Engineer: The target is DNA damage-inducible protein I from Enterobacterales: MRVEVTIDKTKPPPSGAIEALTIELSKRVNRQFPDAVIQVRYASANGLSVLRGRKTDRDLIEEIRQETWESADEWFSTE

The starting antibody Fv, numbered sequentially along each chain, is: VH: QVQLVQSGAEVKKPGSSVKVSCKASGGTFDYLNIHWVRQAPGQGLEWIGRIILIIDETNYNQKFKGRATITADKSTSTAYMELSSLRSEDTAVYYCARMVIRGKSSSDYWGQGTLVTVSS VL: QIQLTQSPSSLSASVGDRVTITCSASSSVRHMYWYQQKPGKAPKAWIYYTDKLESGVPSRFSGSGSGTDYTLTISSLQPEDFATYYCQQLYDLPYTFGGGTKVEIK

Folding the sequences together gives this model.
Amino acid sequence: MRVEVTIDKTKPPPSGAIEALTIELSKRVNRQFPDAVIQVRYASANGLSVLRGRKTDRDLIEEIRQETWESADEWFSTE
Amino acid sequence: QVQLVQSGAEVKKPGSSVKVSCKASGGTFDYLNIHWVRQAPGQGLEWIGRIILIIDETNYNQKFKGRATITADKSTSTAYMELSSLRSEDTAVYYCARMVIRGKSSSDYWGQGTLVTVSS
Amino acid sequence: QIQLTQSPSSLSASVGDRVTITCSASSSVRHMYWYQQKPGKAPKAWIYYTDKLESGVPSRFSGSGSGTDYTLTISSLQPEDFATYYCQQLYDLPYTFGGGTKVEIK
Repeated sequence: MRVEVTIDKTKPPPSGAIEALTIELSKRVNRQFPDAVIQVRYASANGLSVLRGRKTDRDLIEEIRQETWESADEWFSTE
Repeated sequence: QVQLVQSGAEVKKPGSSVKVSCKASGGTFDYLNIHWVRQAPGQGLEWIGRIILIIDETNYNQKFKGRATITADKSTSTAYMELSSLRSEDTAVYYCARMVIRGKSSSDYWGQGTLVTVSS
Repeated sequence: QIQLTQSPSSLSASVGDRVTITCSASSSVRHMYWYQQKPGKAPKAWIYYTDKLESGVPSRFSGSGSGTDYTLTISSLQPEDFATYYCQQLYDLPYTFGGGTKVEIK
């Protein structure tokens, strides 16, 4: 299973956020899908693509993506 | 601790617009999620929408069908909710809130509420 | 849209009673969130992730459930517990609240 998360390139998050998201999202997704590989890149819109997964898998990963961003003040630090 | 302080009460005429502010302090504003919820007198809570500030992503309850606009000004650490084409049934207390979804935080943070009265 | 149905809509109970409030979702959610609201005040987050108490919430409160069926329980009702309790789902947009359960003394 390959999970691709896109971030709107016209609204870049703070420096280091892509790397931190990749780590945090991988941790959360791998609890349900241990073999999933997460990739984060810039594109024209925020989004999610799941390869080699069922539609129910995609729905769960979309929930995890939203939760991860909505908790950014808890896992993202510039310390 | 994050604190959310809202603008004061407003009285509006039908057909006009209102813009409620929500100023955050005590954290990094750019990493917050800000939700807007309203409560009509004697009624339950109704979710209006939210903004995820770190990626500038907004989502709205379809019930408001383009009448609600959520924005933010990062330079002043302030989120806004504007509701247009006001009707008497829009009379409510409007809250901004940072909500826990699946993070490690043990608490939500709610503004004190802003009463908006729509009367003819 | 996921609808949340709280039951009962109101209840009257005595200090010391065990109180149970239910919240039923129209489709499966992974977790339920609960708020306490007293008249004239903003809601307070009370229970998150179904069964985790917010800071300062007394241990007489508990949450449980899974899928579509969730409960908030007060093991021994105290005078300060008289309030309206709301459930909320944060699983699928638009996020939604239950209709509330008003807990009154008597």

Analyst: The structures and binding effects, however plausible, are computed rather than measured.

Engineer: Were the binder to carry heavy-chain asparagine 33 to aspartate and light-chain tyrosine 91 to serine, how would it fare against the starting design?

Analyst: Likely on par, so neither is kept. Heavy-chain Asp33 in CDR-H1 gives up a hydrogen bond to target Glu70's backbone and puts like charges together. Light-chain Ser91 in CDR-L3 trades packing against target Glu63 for a hydrogen bond. Salt bridges form and break elsewhere, so the effects may cancel.

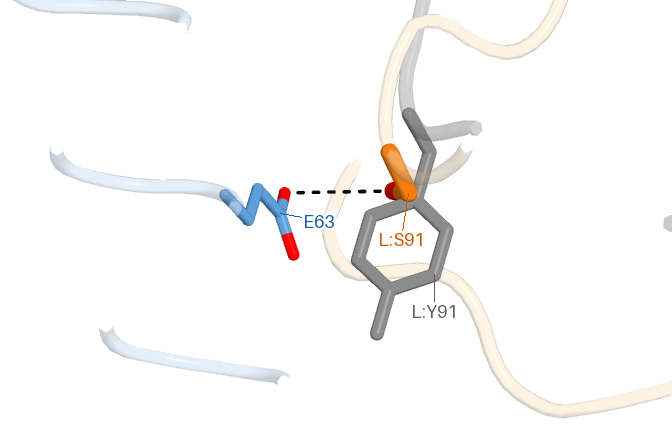
Light-chain tyrosine 91 to serine beside target Glu63, with the old side chain gray, the new orange and the target blue. Only one of the repeated predictions is pictured each time, with dashes for its possible hydrogen bonds; some don't hold up in repeat predictions, and the text doesn't count them.

Engineer: Estimate whether heavy-chain leucine 32 to phenylalanine with light-chain arginine 30 to leucine improves, impairs or maintains binding.

Analyst: It likely impairs it severely, leaving no reliable pose. Originally, heavy-chain Leu32 rests against target Asp73, while light-chain Arg30 in CDR-L1 touches target Leu60 and pairs with Glu63. Leucine cannot supply that charge, which may contribute.

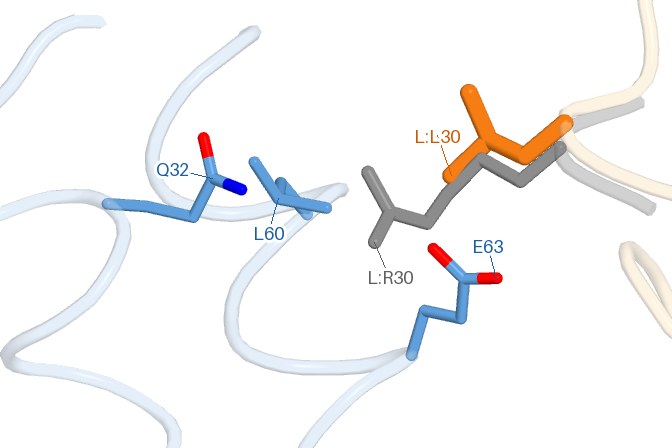
Light-chain arginine 30 to leucine, overlaid on the earlier pose, near target Leu60 and Glu63.

Engineer: How would binding shift with light-chain arginine 30 to lysine and tyrosine 95 to isoleucine?

Analyst: It would likely weaken sharply, and the binder cannot be placed confidently. Lysine keeps the charge but has less reach toward target Glu63, and isoleucine cannot make tyrosine's hydrogen bond from CDR-L3 to target Glu70. Either could be responsible.

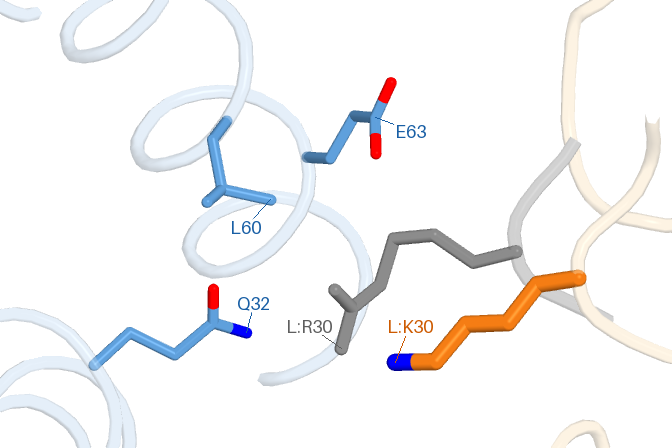
Light-chain arginine 30 to lysine near target Leu60 and Glu63.

Engineer: Is heavy-chain isoleucine 52 to histidine with isoleucine 54 to tryptophan expected to enhance or reduce affinity?

Analyst: It is expected to reduce it greatly. Both CDR-H2 isoleucines lie against target Trp69, and heavy-chain Ile54 also meets target Pro14, Ala72 and Phe76. Polar histidine or bulky tryptophan may fit this hydrophobic patch poorly, though no dependable pose shows how.

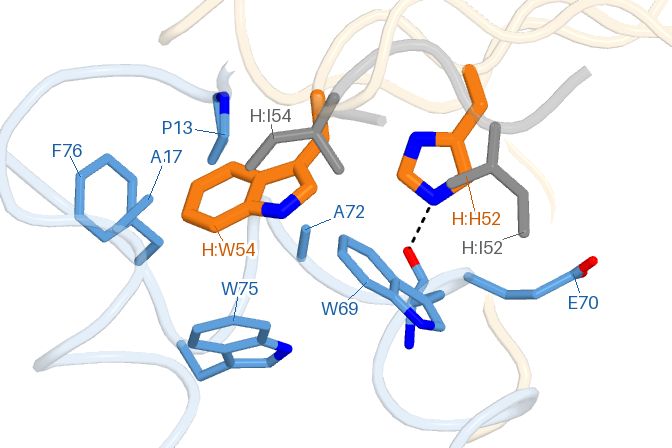
Heavy-chain isoleucine 52 to histidine and isoleucine 54 to tryptophan near target Trp69, Glu70 and Phe76.

Engineer: How would a binder carrying heavy-chain lysine 104 to phenylalanine and light-chain arginine 30 to asparagine fare?

Analyst: Likely worse than the starting design. Heavy-chain Lys104 in CDR-H3 only grazes target Glu74, whereas phenylalanine contacts target Arg28. Light-chain Asn30 loses target Leu60 and reduces the Glu63 salt bridge to a hydrogen bond, perhaps outweighing that gain.

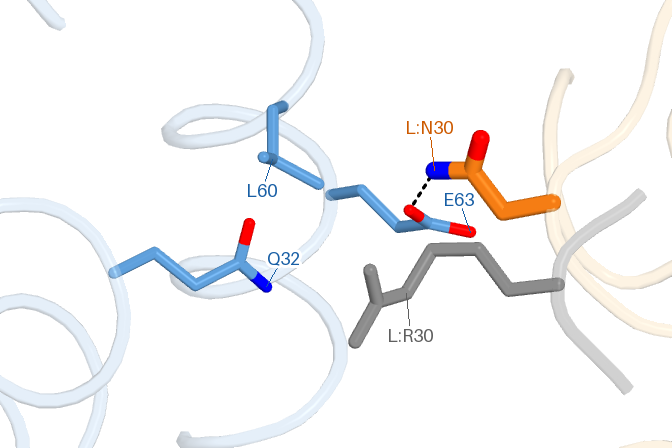
Light-chain arginine 30 to asparagine near target Leu60 and Glu63.

Engineer: Estimate the effect of heavy-chain arginine 98 to tyrosine with light-chain tyrosine 95 to isoleucine.

Analyst: It likely impairs binding badly, with no trustworthy pose. Heavy-chain Arg98 in CDR-H3 forms salt bridges with target Asp73 and Glu74, which neutral tyrosine cannot. But light-chain Ile95 has now accompanied two large drops, so the cause is ambiguous.

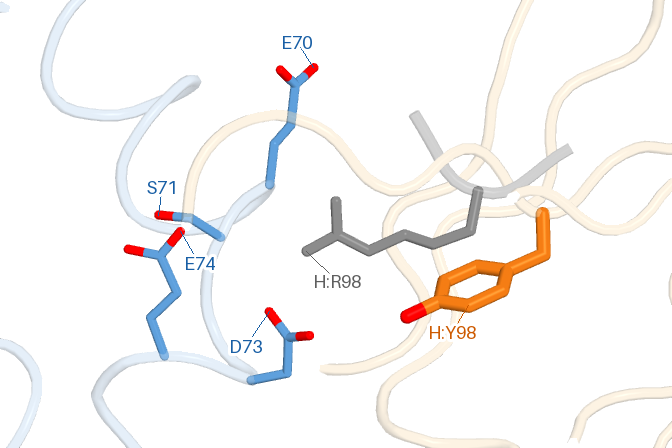
Heavy-chain arginine 98 to tyrosine near target Asp73 and Glu74.

Engineer: How would binding respond to heavy-chain glutamate 57 to methionine and light-chain tyrosine 91 to asparagine?

Analyst: It would likely weaken. Heavy-chain Met57 loses the hydrogen bond to target Asn46 and finds no stable partner. Light-chain Asn91 hydrogen-bonds to target Glu63 instead of packing there. Either exchange may be costly.

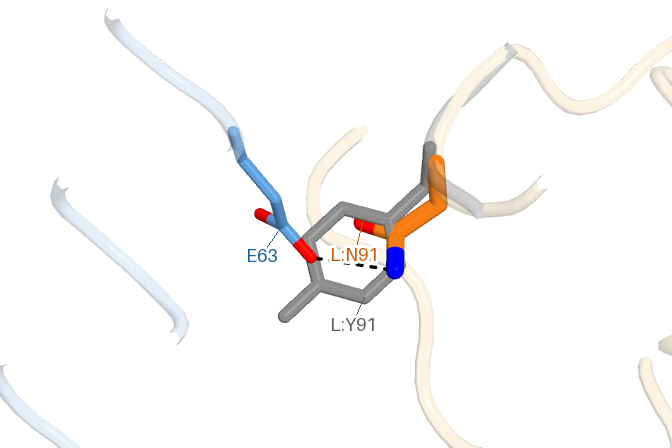
Light-chain tyrosine 91 to asparagine beside target Glu63.

Engineer: Should light-chain leucine 93 to phenylalanine with tyrosine 95 to lysine enhance or reduce affinity?

Analyst: It is expected to enhance it, making this the best design so far. Light-chain Phe93 packs against target Gln66, which leucine only brushes. Light-chain Lys95 loses the bond to target Glu70 and hardly reaches Gln66, though its charge may suit this acidic helix. Heavy-chain Glu57 also gains a salt bridge with target Arg65. Both replacements carry forward.

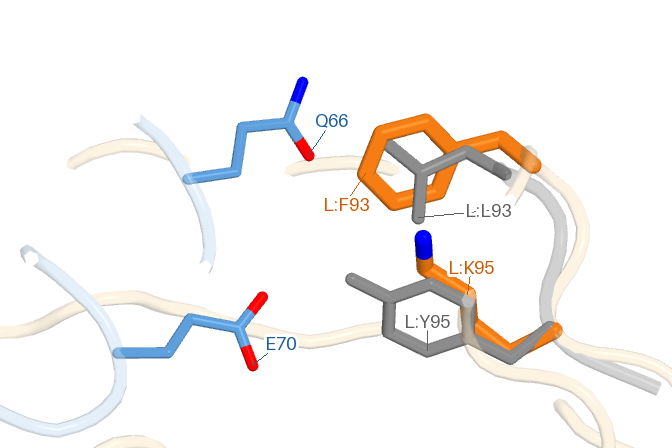
Light-chain leucine 93 to phenylalanine and tyrosine 95 to lysine near target Gln66 and Glu70.

Engineer: Were that design to carry heavy-chain isoleucine 54 to valine and isoleucine 101 to valine, how would it fare?

Analyst: Likely far worse. Heavy-chain Val101 keeps its contacts with target Glu67 and Glu70, but heavy-chain Val54 retains only target Trp69, losing Pro14, Ala72 and Phe76. Valine seems too short to span the patch.

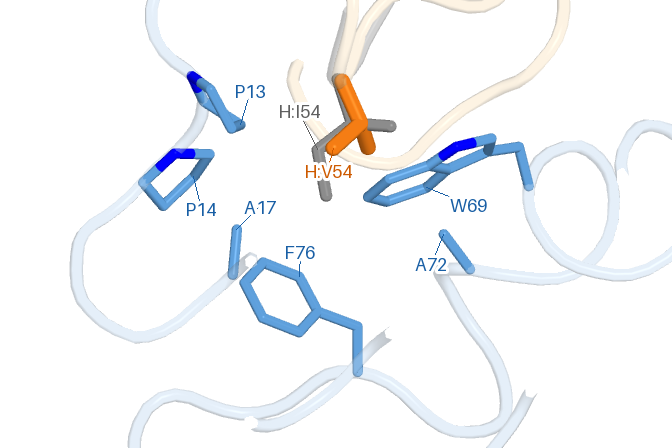
Heavy-chain isoleucine 54 to valine near target Pro14, Trp69, Ala72 and Phe76.

Engineer: Estimate what heavy-chain aspartate 56 to glutamate with arginine 102 to histidine does to binding.

Analyst: It likely improves it, and both are kept. Heavy-chain Arg102 pairs with target Glu67 but sits near the target's positive Arg28 and Arg31. Histidine gives up that bridge and rests against Arg28, plausibly relieving repulsion. Heavy-chain Glu56 still touches target Lys11, without aspartate's salt bridge.

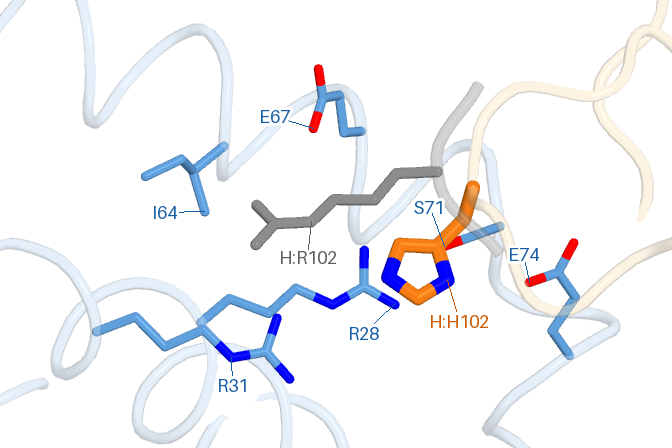
Heavy-chain arginine 102 to histidine near target Arg28, Arg31 and Glu67.

Engineer: How would binding shift with heavy-chain isoleucine 54 to alanine and light-chain arginine 30 to tyrosine?

Analyst: It would likely weaken greatly. Heavy-chain Ala54 reaches only target Trp69, while light-chain Tyr30 loses target Leu60 and the salt bridges to Glu63 and Glu67. Lost packing and lost charge pairing may both count.

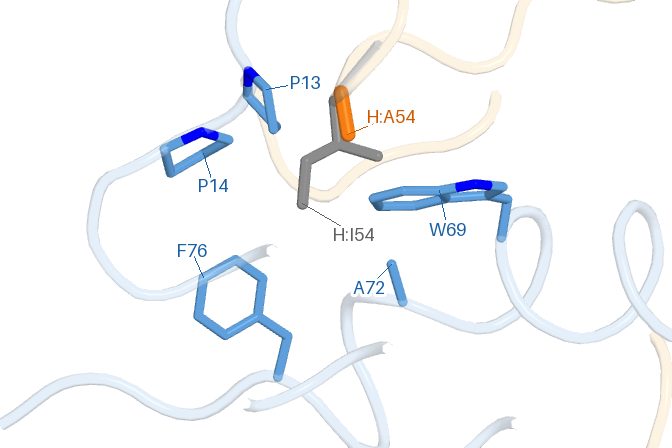
Heavy-chain isoleucine 54 to alanine near target Pro14, Trp69 and Phe76.

Engineer: Is heavy-chain isoleucine 54 to tyrosine with glutamate 56 to tryptophan expected to enhance or reduce affinity?

Analyst: A large reduction is expected. Tyrosine covers the same hydrophobic patch, and tryptophan still meets target Lys11. Heavy-chain His102 loses target Arg28, but other contacts appear, so the contacts do not readily explain the drop.

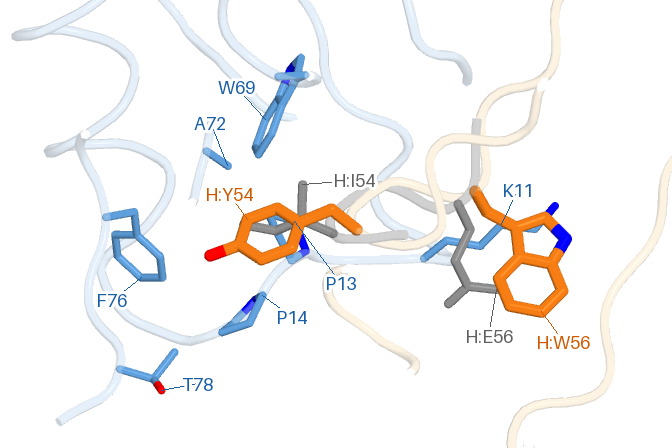
Heavy-chain isoleucine 54 to tyrosine and glutamate 56 to tryptophan near target Lys11, Trp69 and Phe76.

Engineer: With heavy-chain isoleucine 54 to phenylalanine and arginine 98 to tyrosine, how would the binder fare?

Analyst: Likely far worse than the best design so far. Heavy-chain Phe54 extends its packing to target Pro13 and Thr78. However, heavy-chain Tyr98 forfeits the bridges to target Asp73 and Glu74, and heavy-chain Tyr31 loses its backbone hydrogen bond to that aspartate. Broader packing apparently cannot compensate, or the ring itself fits poorly.

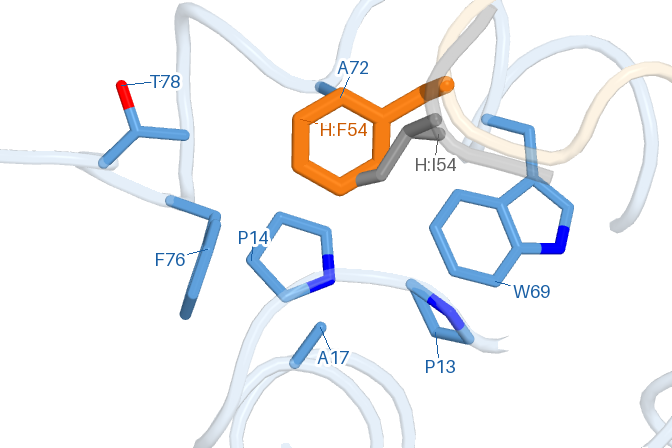
Heavy-chain isoleucine 54 to phenylalanine near target Pro13, Trp69, Phe76 and Thr78.

Engineer: Estimate the effect of heavy-chain histidine 102 to tryptophan with light-chain tyrosine 91 to glutamine.

Analyst: It likely improves binding, and both carry forward. The partners are unchanged: heavy-chain Trp102 meets target Arg28, and light-chain Gln91 meets target Glu63. The larger ring may stack better against arginine's positive charge, but this trial cannot separate the replacements.

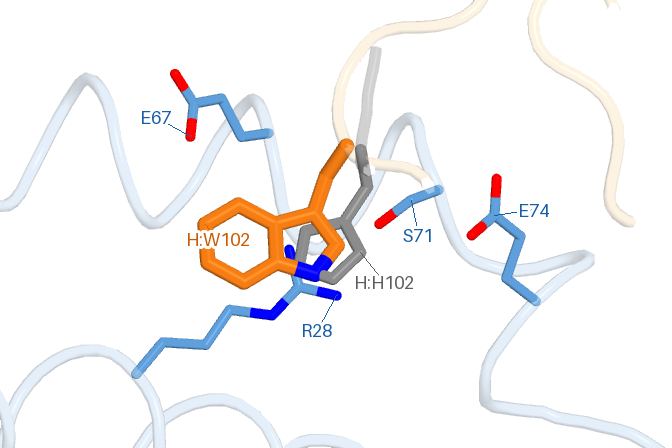
Heavy-chain histidine 102 to tryptophan near target Arg28 and Glu67.

Engineer: How would binding change with heavy-chain isoleucine 52 to leucine and glutamate 56 to glycine?

Analyst: It would likely weaken. Leucine keeps target Trp69 and Glu70, but glycine scarcely reaches target Lys11. Heavy-chain Tyr31 loses its hydrogen bond to target Asp73, and heavy-chain Asn33 and His35 lose theirs to target Glu70, suggesting the neighboring loop is disturbed.

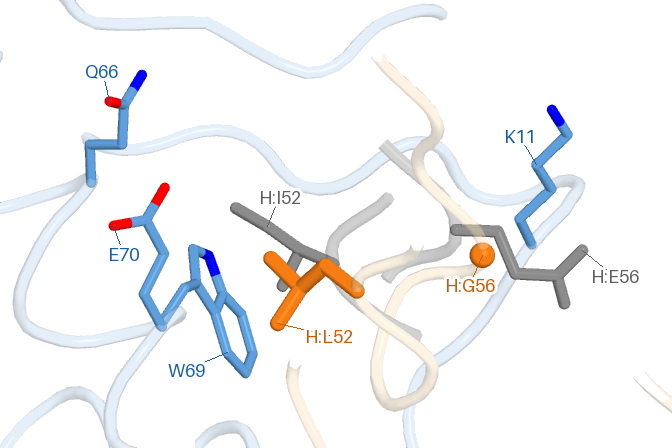
Heavy-chain isoleucine 52 to leucine and glutamate 56 to glycine near target Lys11, Trp69 and Glu70.

Engineer: Should heavy-chain leucine 32 to tyrosine with light-chain phenylalanine 93 to tyrosine enhance or reduce affinity?

Analyst: It is expected to reduce it sharply. Light-chain Tyr93 adds a hydrogen bond to target Glu70, but the pose shifts, and heavy-chain Tyr31 and Tyr32 both lose target Asp73. That loss may outweigh the new bond.

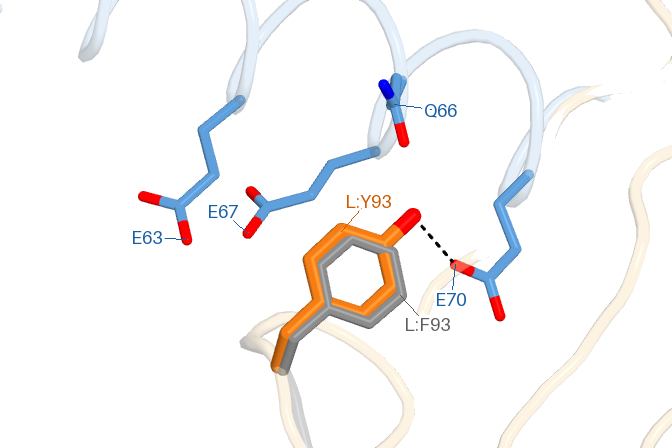
Light-chain phenylalanine 93 to tyrosine near target Glu63, Gln66 and Glu70, with the old binder overlaid on the new pose.

Engineer: Which design is best overall?

Analyst: The one with heavy-chain Glu56 and Trp102 and light-chain Gln91, Phe93 and Lys95. Its interface is confidently modelled, and it is predicted to bind far better than the start: VH: QVQLVQSGAEVKKPGSSVKVSCKASGGTFDYLNIHWVRQAPGQGLEWIGRIILIIEETNYNQKFKGRATITADKSTSTAYMELSSLRSEDTAVYYCARMVIWGKSSSDYWGQGTLVTVSS VL: QIQLTQSPSSLSASVGDRVTITCSASSSVRHMYWYQQKPGKAPKAWIYYTDKLESGVPSRFSGSGSGTDYTLTISSLQPEDFATYYCQQLQDFPKTFGGGTKVEIK

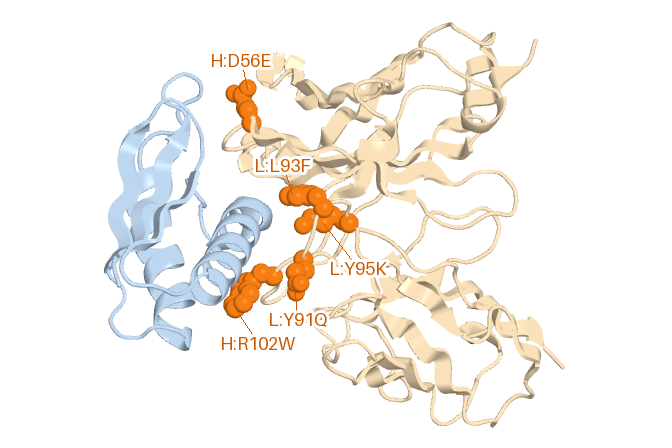
The final complex, with the target pale blue, the binder pale orange and the changed side chains as orange spheres.

Engineer: What does this target want from a binder?

Analyst: The predictions favor positive charges facing its acidic helix: heavy-chain Arg98 at target Asp73 and Glu74, heavy-chain Arg50 at target Glu70, and light-chain Arg30 at target Glu63. They favor heavy-chain isoleucines 52, 54 and 55 around target Trp69, heavy-chain Tyr31 and Leu32 against target Asp73, and heavy-chain Glu57 near target Asn46 and Arg65. Gains accompany aromatic rings at heavy-chain 102, facing target Arg28, and phenylalanine at light-chain 93, facing target Gln66.

They disfavor shrinking or enlarging heavy-chain Ile54, aromatics at heavy-chain 32 or 98, replacing light-chain Arg30, and isoleucine at light-chain 95. Because every trial pairs two replacements, each single-position preference remains an inference.